Antibody variants against a bacterial toxin

The target is a bacterial toxin, or possibly one domain of it. The site spans several strands, the neighboring loops and parts of the helices, and it mixes hydrophobic side chains with polar and charged ones.

Target sequence: MQKKCYFEFNQDKNIALLKEREISFEQVIALIEQDYVLNIQDHPNQGKYPNQKIYVVEIDGYCYLVSCVINEDKVFLKTIIPSRKATKEYIKAKGKKL

Starting antibody Fv: VH: QVQLVQSGAEVKKPGASVKVSCKASGYTFTSNAIHWVRQAPGQGLEWIGYINPLDGYTYYNQKFKNRVTMTRDTSTSTAYMELSRLRSEDTAVYYCARYVSLPGIGASIFDIWGQGTTLTVSS VL: DIQMTQSPSSLSASVGDRVTITCKASQSLRLTRRNFLNWYQQKPGKAPKLLIYAASRLQSGVPSRFSGSGSGTDFTLTISPVQAEDFATYYCQQSFLVPLTFGAGTKLELK

Structure prediction before any mutation:
């Protein structure tokens, strides 16, 4: 039996994300729990953001970077950022075959 | 083809400094972090730190704090690692390696390694 | 820091044998069904070469006699059947958190 991963986030940040981008941490958590993750990356700036991971997820044909901090079995989701670079890399390259 | 080519062997006395180069070719130098790993004679691999060539940002293993400096020159696609105040226990082969995050499965790997630079520190 | 414990430190085998090498992490390397554990092969005087990534995925160009298994803290590299070119030192490496760390290595020697 595998140990469960617990997701946490700041509620005020979640409300701001819903208002600003129409995206929530709950929506992202559902994608992650169902293994609808395109990639998991290290944060490119480990000196400033040590031990952060970035989930790459797709929502409605666009990629989002979901930064998180890991502490044992807890994953704290920090933010959700749209990424033109990731969309080009993971979505538009795939779509060209169609 | 993708390569990392390192500078030649060095012999140094305790207290000196050494600067090792790692020239990248066959890919976009700024697209991936360059990590440095060393291996003392008969010993395992030890991670030193990395540089992000795009912005020059670095992260160092605490063990080497205040003795290591990593830099890069984007015009020559070359990364550098300098180790100061050398001790005999710094005798090792020093490797640079390209760090890659593989899409789809969330794996991060050292896919391409330099040939290694032997440093000997002796009185 | 994440400590990586490999065992055994060395073993002897004959060509044709099945060998297993274990690696234990001081904390889980698993994030959402992904295991951040790699295996490298190193021959004397050469840089390490990637064999297995994500605990169980075979790197391109690596023979299928190499396989990896495990999850969380406990991982295994299996070589079956051992070939003459497989006598080398093997390292596990975690790519979960900095500082990145390696196991101490397992030397596979001809019996």
């Amino acid at each position: 039996m595998q140990k469960k991963c617990y997701f946490e986030f700041n509620q005020d940040k979640n409300i701001a994300l819903l208002k600003e981008r129409e995206i929530s941490f709950e929506q992202v958590i559902a994608l992650i729990e169902q293994d609808y993750v395109l990639n998991i990356q290290d944060h490119p700036n480990q000196g400033k953001y040590p031990n952060q991971k970035i989930y790459v997820v797709e929502i409605d044909g666009y990629c989002y970077l979901v930064s998180c901090v890991i502490n044992e079995d807890k994953v704290f989701l920090k933010t959700i950022i749209p990424s033109r670079k990731a969309t080009k890399e993971y979505i538009k390259a795939k779509g060209k075959k169609l | 083809q993708v390569q990392l080519v390192q500078s030649g062997a060095e012999v140094k006395k305790p207290g000196a400094s050494v600067k090792v180069s790692c020239k990248a070719s066959g890919y976009t130098f700024t697209s991936n972090a360059i990590h440095w790993v060393r291996q003392a004679p008969g010993q395992g691999l030890e991670w030193i730190g990395y540089i992000n060539p795009l912005d020059g940002y670095t992260y160092y293993n605490q063990k080497f704090k205040n003795r290591v400096t990593m830099t890069r020159d984007t015009s020559t696609s070359t990364a550098y690692m300098e180790l100061s105040r050398l001790r005999s226990e710094d005798t090792a082969v020093y490797y640079c390696a390209r760090y890659v995050s593989l899409p789809g499965i969330g794996a991060s790997i050292f896919d391409i390694w330099g040939q290694g630079t032997t440093l000997t520190v002796s009185s | 820091d994440i400590q990586m414990t490999q065992s055994p430190s060395s073993l002897s085998a004959s060509v044709g044998d099945r060998v297993t090498i274990t690696c234990k992490a001081s904390q889980s390397l698993r994030l959402t069904r992904r295991n951040f554990l790699n295996w490298y092969q190193q021959k004397p005087g050469k840089a390490p070469k990637l064999l297995i990534y994500a605990a169980s995925r075979l790197q391109s160009g690596v023979p299928s006699r190499f396989s990896g298994s495990g999850s969380g803290t406990d991982f295994t590299l299996t070589i079956s059947p051992v070939q003459a070119e497989d006598f080398a030192t093997y390292y596990c490496q975690q790519s979960f958190l900095v500082p990145l760390t390696f196991g101490a290595g397992t030397k596979l020697e001809l019996k």

Every structure and outcome here is predicted by computer, and none is measured in an assay. Residues are numbered sequentially along each chain, not by an antibody scheme. Each mutant is made from and compared with the baseline, the best design up to that point.

The first mutant combines heavy-chain S101T with light-chain V98L. Ser101, in CDR-H3, hydrogen-bonds to target Asn39 and the backbone of Ile40, while Val98, in CDR-L3, bonds through its backbone to target Asn51. For this binder, predicted association with the target is disfavored relative to the baseline. Its contacts are uncertain. Both side chains grow, so crowding near these hydrogen bonds is one possible cause.

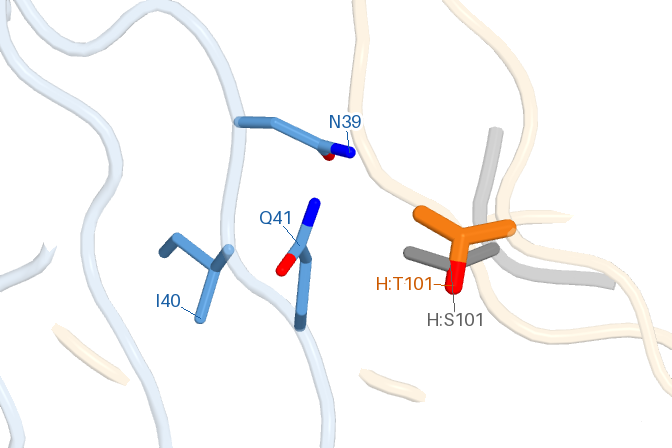
Heavy-chain S101T is laid onto the baseline pose, with the old side chain gray, the new one orange, and target Asn39, Ile40 and Gln41 blue. Only one of the repeated predictions is pictured each time, with dashes for its possible hydrogen bonds; the text follows the consensus of the predictions, so the two can differ.

Heavy-chain G106K comes with light-chain L31V. The Gly106 backbone bonds to target Asn39, and Leu31, in CDR-L1, sits against target Ile40, Lys53, Tyr55 and Ile70. Our model suggests that the pair greatly hinders recognition of the target. No reliable binding geometry emerges. Valine may be too short to fill the largely hydrophobic patch, and lysine may not fit where glycine does.

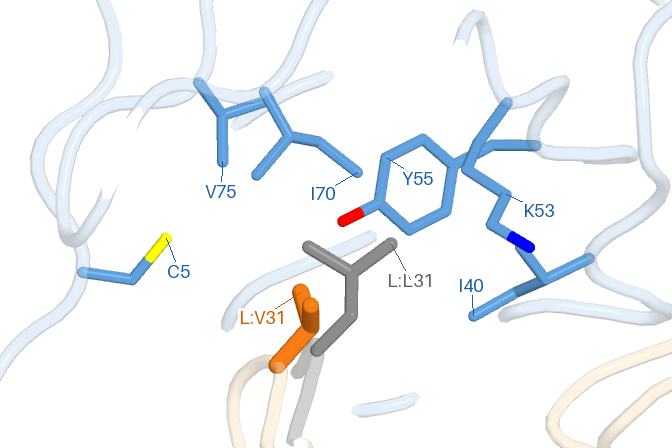
Light-chain L31V is overlaid on the baseline pose among target Ile40, Lys53, Tyr55 and Ile70.

Light-chain L97P and V98S alter neighbors that both meet target Asn51, Leu97 by packing and Val98 by a backbone hydrogen bond. The binder bearing them is predicted to underperform the baseline by a wide margin. It cannot be placed with confidence. Proline restricts the backbone and could distort CDR-L3, though its effect is not isolated.

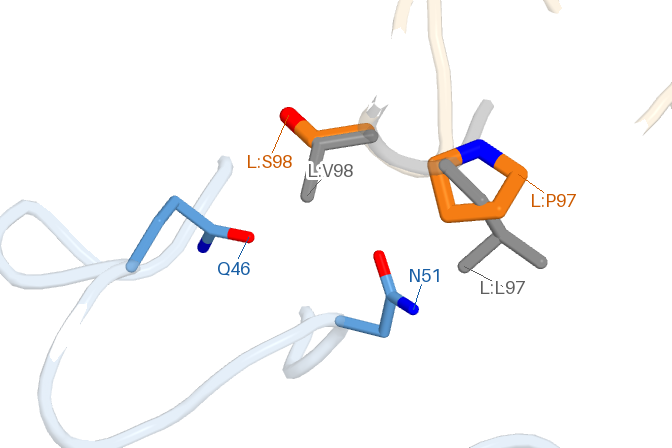
Light-chain L97P and V98S are laid onto the baseline pose near target Gln46 and Asn51.

The next mutant pairs heavy-chain Y57F with light-chain V98S. Tyr57, in CDR-H2, rests on target Asn45 and Gly47 and bonds to the backbone of Lys48, while Val98 has its backbone bond to target Asn51. The predicted affinity exceeds that of the baseline, and both changes carry forward. Phe57 retains only the contact with target Asn45, and Ser98 keeps the backbone bond, so the contacts do not explain the gain. That serine is acceptable here does point toward proline as the trouble in the previous mutant.

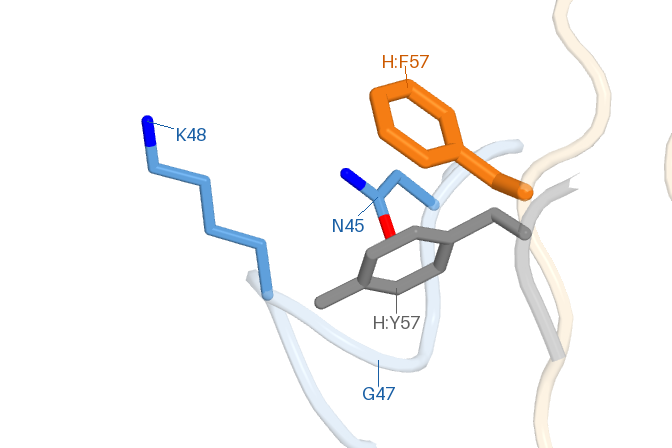
Heavy-chain Y57F is shown with target Asn45, Gly47 and Lys48.

Heavy-chain L54E is combined with light-chain F96L. Leu54 has no lasting contact with the target, whereas Phe96 lies against target Ile70 and bonds through its backbone to Lys53. Modelled association is strongly disfavored relative to the baseline. The new contacts are unresolved. Leucine may cover target Ile70 less well than an aromatic ring, or the added charge may disturb CDR-H2.

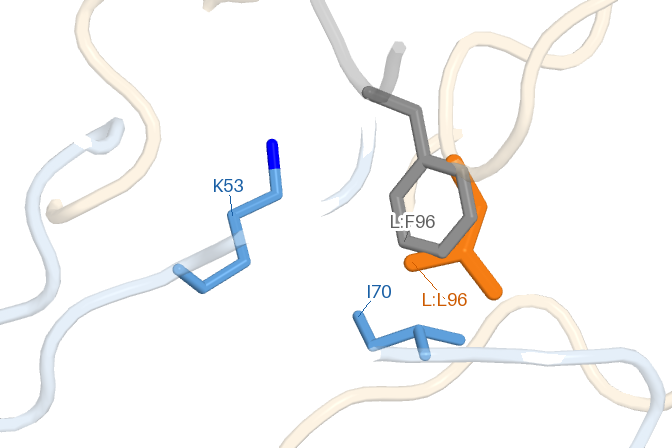
Light-chain F96L is shown with target Lys53 and Ile70.

Another mutant joins heavy-chain L54E to heavy-chain F57Y. Leu54 makes no steady contact, and Phe57 touches target Asn45. The model suggests that these changes sharply impair recognition, and it offers no dependable pose. Since the starting design forms an interface with tyrosine at position 57, glutamate is the likelier cause, although no lost contact at position 54 accounts for it.

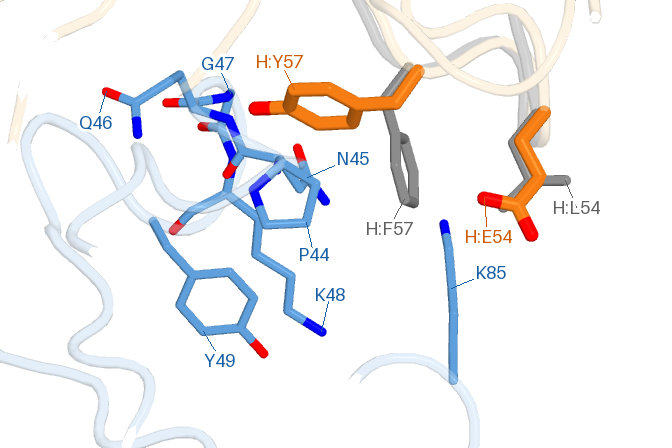
Heavy-chain L54E and F57Y are overlaid on the baseline pose beside target Pro44 through Tyr49 and Lys85.

Heavy-chain F57Y is then paired with light-chain F96L, replacing the rings that touch target Asn45 and Ile70, respectively. This binder is predicted to perform far below the baseline, and its placement is uncertain. Losing the ring at light-chain position 96 is a plausible cost. No single change is shared by this mutant and both preceding ones, so one change cannot explain all three results.

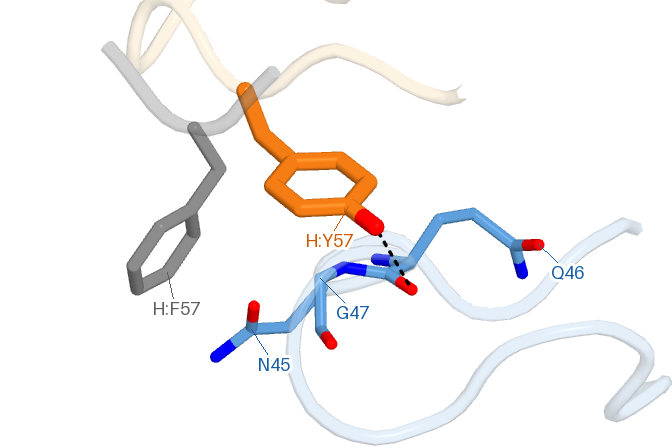
Heavy-chain F57Y is shown with target Asn45, Gln46 and Gly47.

Heavy-chain N52D and P103D introduce two acidic side chains. Asn52 only grazes target Pro44, while Pro103 packs against target Tyr90. The computed affinity falls far short of the baseline's. No trustworthy contacts are available, but aspartate would give up both the rigidity of proline and the nonpolar surface it offers to an aromatic ring.

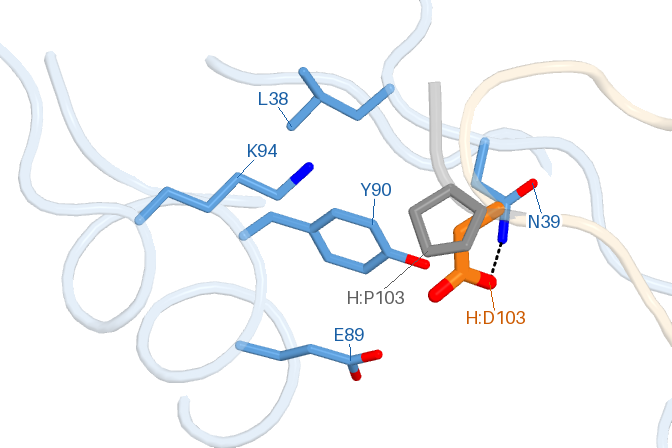
Heavy-chain P103D is shown with target Leu38, Asn39, Glu89, Tyr90 and Lys94.

Heavy-chain P103T accompanies light-chain R30S. The proline meets target Tyr90, and the arginine lies against target Gln2. For the binder carrying both, predicted association is heavily disfavored relative to the baseline, with no well-defined pose. Both replacements of Pro103 are consistent with a need for its ring, though each comes with a second change that could be responsible.

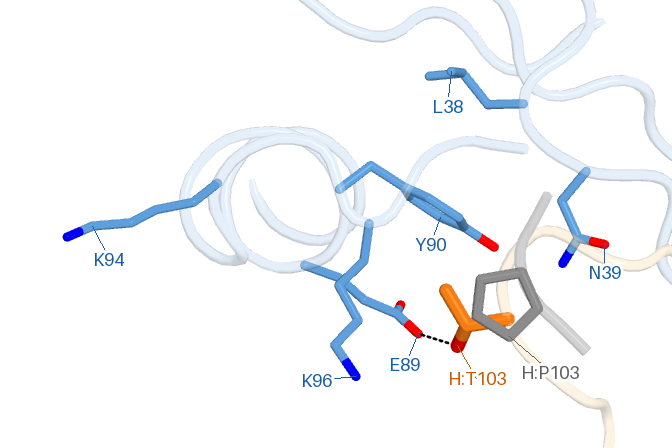
Heavy-chain P103T is shown with target Leu38, Asn39, Tyr90 and nearby residues.

Heavy-chain Y59S and G106I come next. Tyr59 covers target Gln46 and Gly47, and Gly106 in this baseline just brushes target Asn39 and Ile40. Our model suggests that the changes severely hinder recognition. The resulting interface is unclear. Serine probably leaves the target loop uncovered, and isoleucine, like lysine earlier, may be too bulky for position 106.

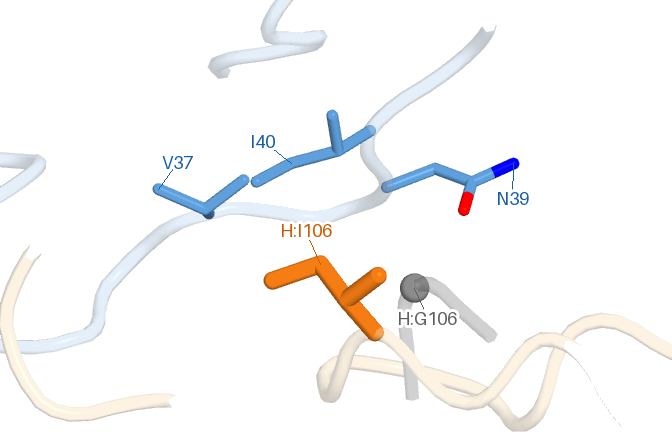
Heavy-chain G106I is shown with target Val37, Asn39 and Ile40.

Light-chain L31N is paired with light-chain S98K. Leu31 nestles among target Ile40, Lys53, Tyr55 and Ile70, and the Ser98 backbone bonds to target Asn51. The binder bearing these changes is expected to underperform the baseline substantially. Its contacts cannot be assigned. Polar asparagine, like the shorter valine, seems a poor match for the patch that leucine fills, although the lysine may also contribute.

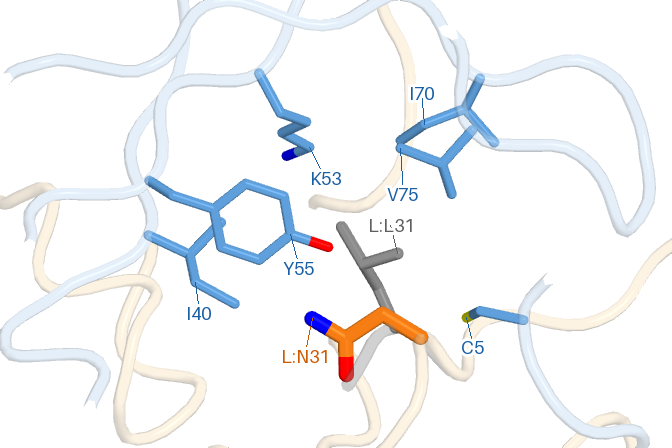
Light-chain L31N is laid onto the baseline pose among target Ile40, Lys53, Tyr55 and Ile70.

Heavy-chain S101V and light-chain T32L exchange hydroxyl-bearing side chains for hydrocarbons. Ser101 bonds to target Asn39 and the Ile40 backbone and touches Gln41. Thr32 packs against target Ile32 and Tyr55 and hydrogen-bonds to that tyrosine. The predicted affinity trails the baseline's by a large margin. There is no secure pose, but neither new side chain can form a hydrogen bond, and both need more room.

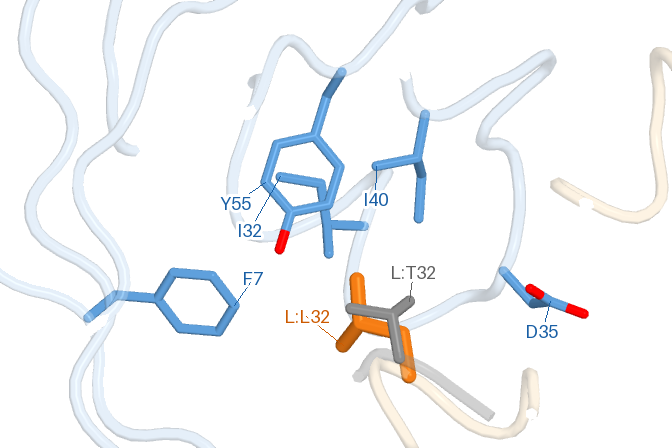
Light-chain T32L is shown with target Phe7, Ile32, Asp35, Ile40 and Tyr55.

Heavy-chain T58A and L102F change residues that make only glancing contact, with target Gly47 and Asn39 respectively. Modelled association is much less favorable than for the baseline, and the mutant has no reliable placement. Such slight contacts do not explain the result. These residues may instead support the shapes of their loops.

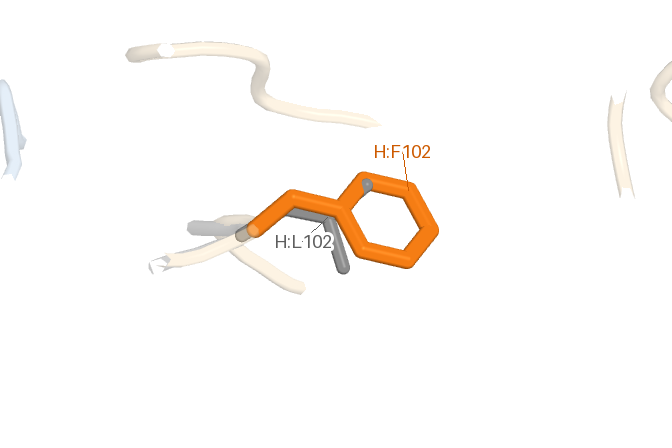
Heavy-chain L102F is shown with no target residue close enough to draw.

Heavy-chain D55Y is combined with heavy-chain F57Y. Asp55 has no steady contact with the target, and Phe57 touches target Asn45. Our model suggests that the pair greatly enhances recognition, and it becomes the baseline. Tyr57 packs against target Pro44 as well as Asn45, while the new heavy-chain Tyr55 still makes no lasting contact. Elsewhere, heavy-chain Tyr99 gains packing against target Asp42, heavy-chain Ser101 gains a bond from its backbone to target Asn39, and light-chain Phe36 reaches target Lys53. Light-chain Arg34 loses its bond to the backbone of target Val37. The benefit may be indirect, with the lost charge or added ring at heavy-chain position 55 helping the loops settle. F57Y also appears in two much poorer mutants, so it is no guarantee of improvement.

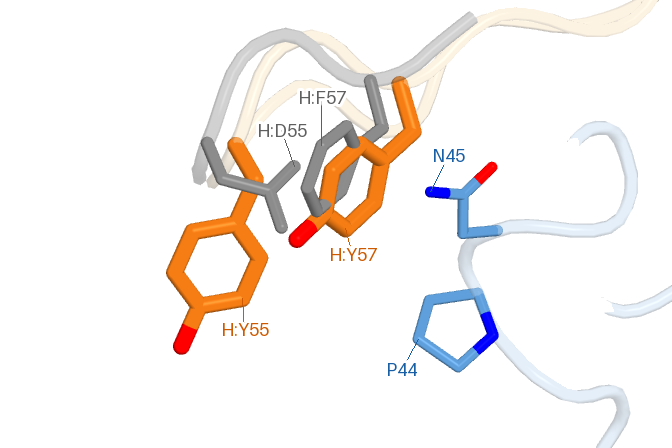
Heavy-chain D55Y and F57Y are shown with target Pro44 and Asn45.

Heavy-chain Y57W comes with light-chain T32S. Tyr57 rests on target Pro44 and Asn45, while Thr32 touches target Ile32 and bonds to target Tyr55. This binder is predicted to fare far worse than the baseline, and its contacts remain undetermined. Tryptophan may be too large for the position. Serine keeps a hydroxyl but lacks the methyl group that probably helps threonine pack.

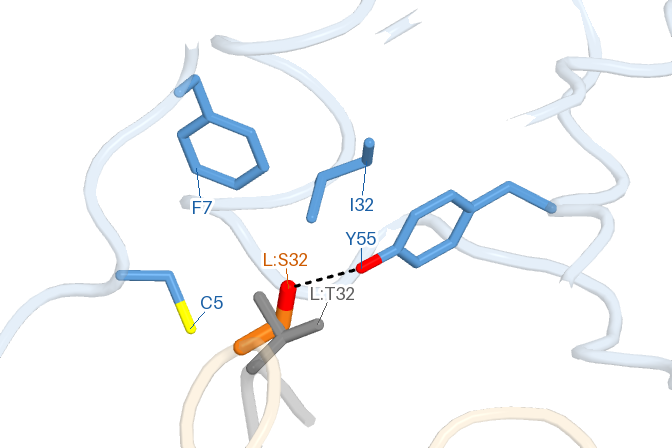
Light-chain T32S is shown with target Cys5, Phe7, Ile32 and Tyr55.

Heavy-chain Y99N is paired with light-chain L97Q. Tyr99 both packs against and hydrogen-bonds to target Asp42, and Leu97 lies against target Asn51. The computed affinity is far below that of the baseline. No convincing pose results. Asparagine is probably too short to replace the tyrosine's contacts, and glutamine may pack less well than leucine.

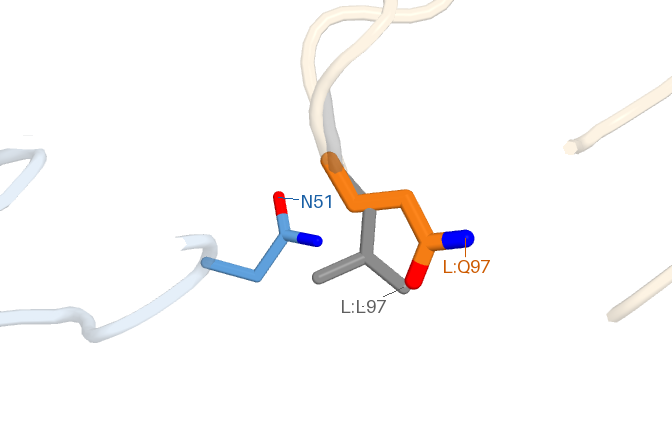
Light-chain L97Q is shown with target Asn51.

The best design overall is the baseline established by heavy-chain D55Y and F57Y. Because position 57 returns to tyrosine, it differs from the start only by heavy-chain D55Y and light-chain V98S. Its predicted binding is far better than the starting design's, with moderate confidence in the modelled interface.

Final sequence: VH: QVQLVQSGAEVKKPGASVKVSCKASGYTFTSNAIHWVRQAPGQGLEWIGYINPLYGYTYYNQKFKNRVTMTRDTSTSTAYMELSRLRSEDTAVYYCARYVSLPGIGASIFDIWGQGTTLTVSS VL: DIQMTQSPSSLSASVGDRVTITCKASQSLRLTRRNFLNWYQQKPGKAPKLLIYAASRLQSGVPSRFSGSGSGTDFTLTISPVQAEDFATYYCQQSFLSPLTFGAGTKLELK

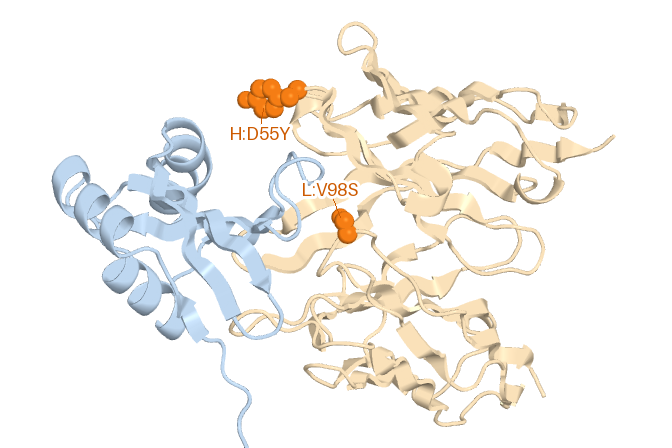
The whole final complex is shown with the target pale blue, the binder pale orange, and the side chains that differ from the start as orange spheres.

The predictions favor aromatic side chains along target Asp42 to Gly47, supplied by heavy-chain Tyr50, Tyr57, Tyr59 and Tyr99. In CDR-H3 they favor compact residues: Ser101 beside target Asn39 and Gln41, Pro103 against target Tyr90, Gly104 pairing backbones with target Leu38, and glycine at position 106. On the light chain, they favor hydrophobic Leu31, Phe36 and Phe96 around target Ile40, Lys53 and Ile70. Light-chain Thr32 offers packing and a hydrogen bond to target Ile32 and Tyr55, Arg34 forms a salt bridge with target Asp35, and Leu97 covers target Asn51. Tyrosine at heavy-chain 55 and serine at light-chain 98 are worth keeping, although direct side-chain contacts explain neither.

The predictions disfavor mutants that add bulk to CDR-H3, put new acidic residues at heavy-chain 52, 54 or 103, introduce proline at light-chain 97, or make the main packing residues smaller or more polar. Every mutant carries two changes, so each of these single-position preferences remains an inference.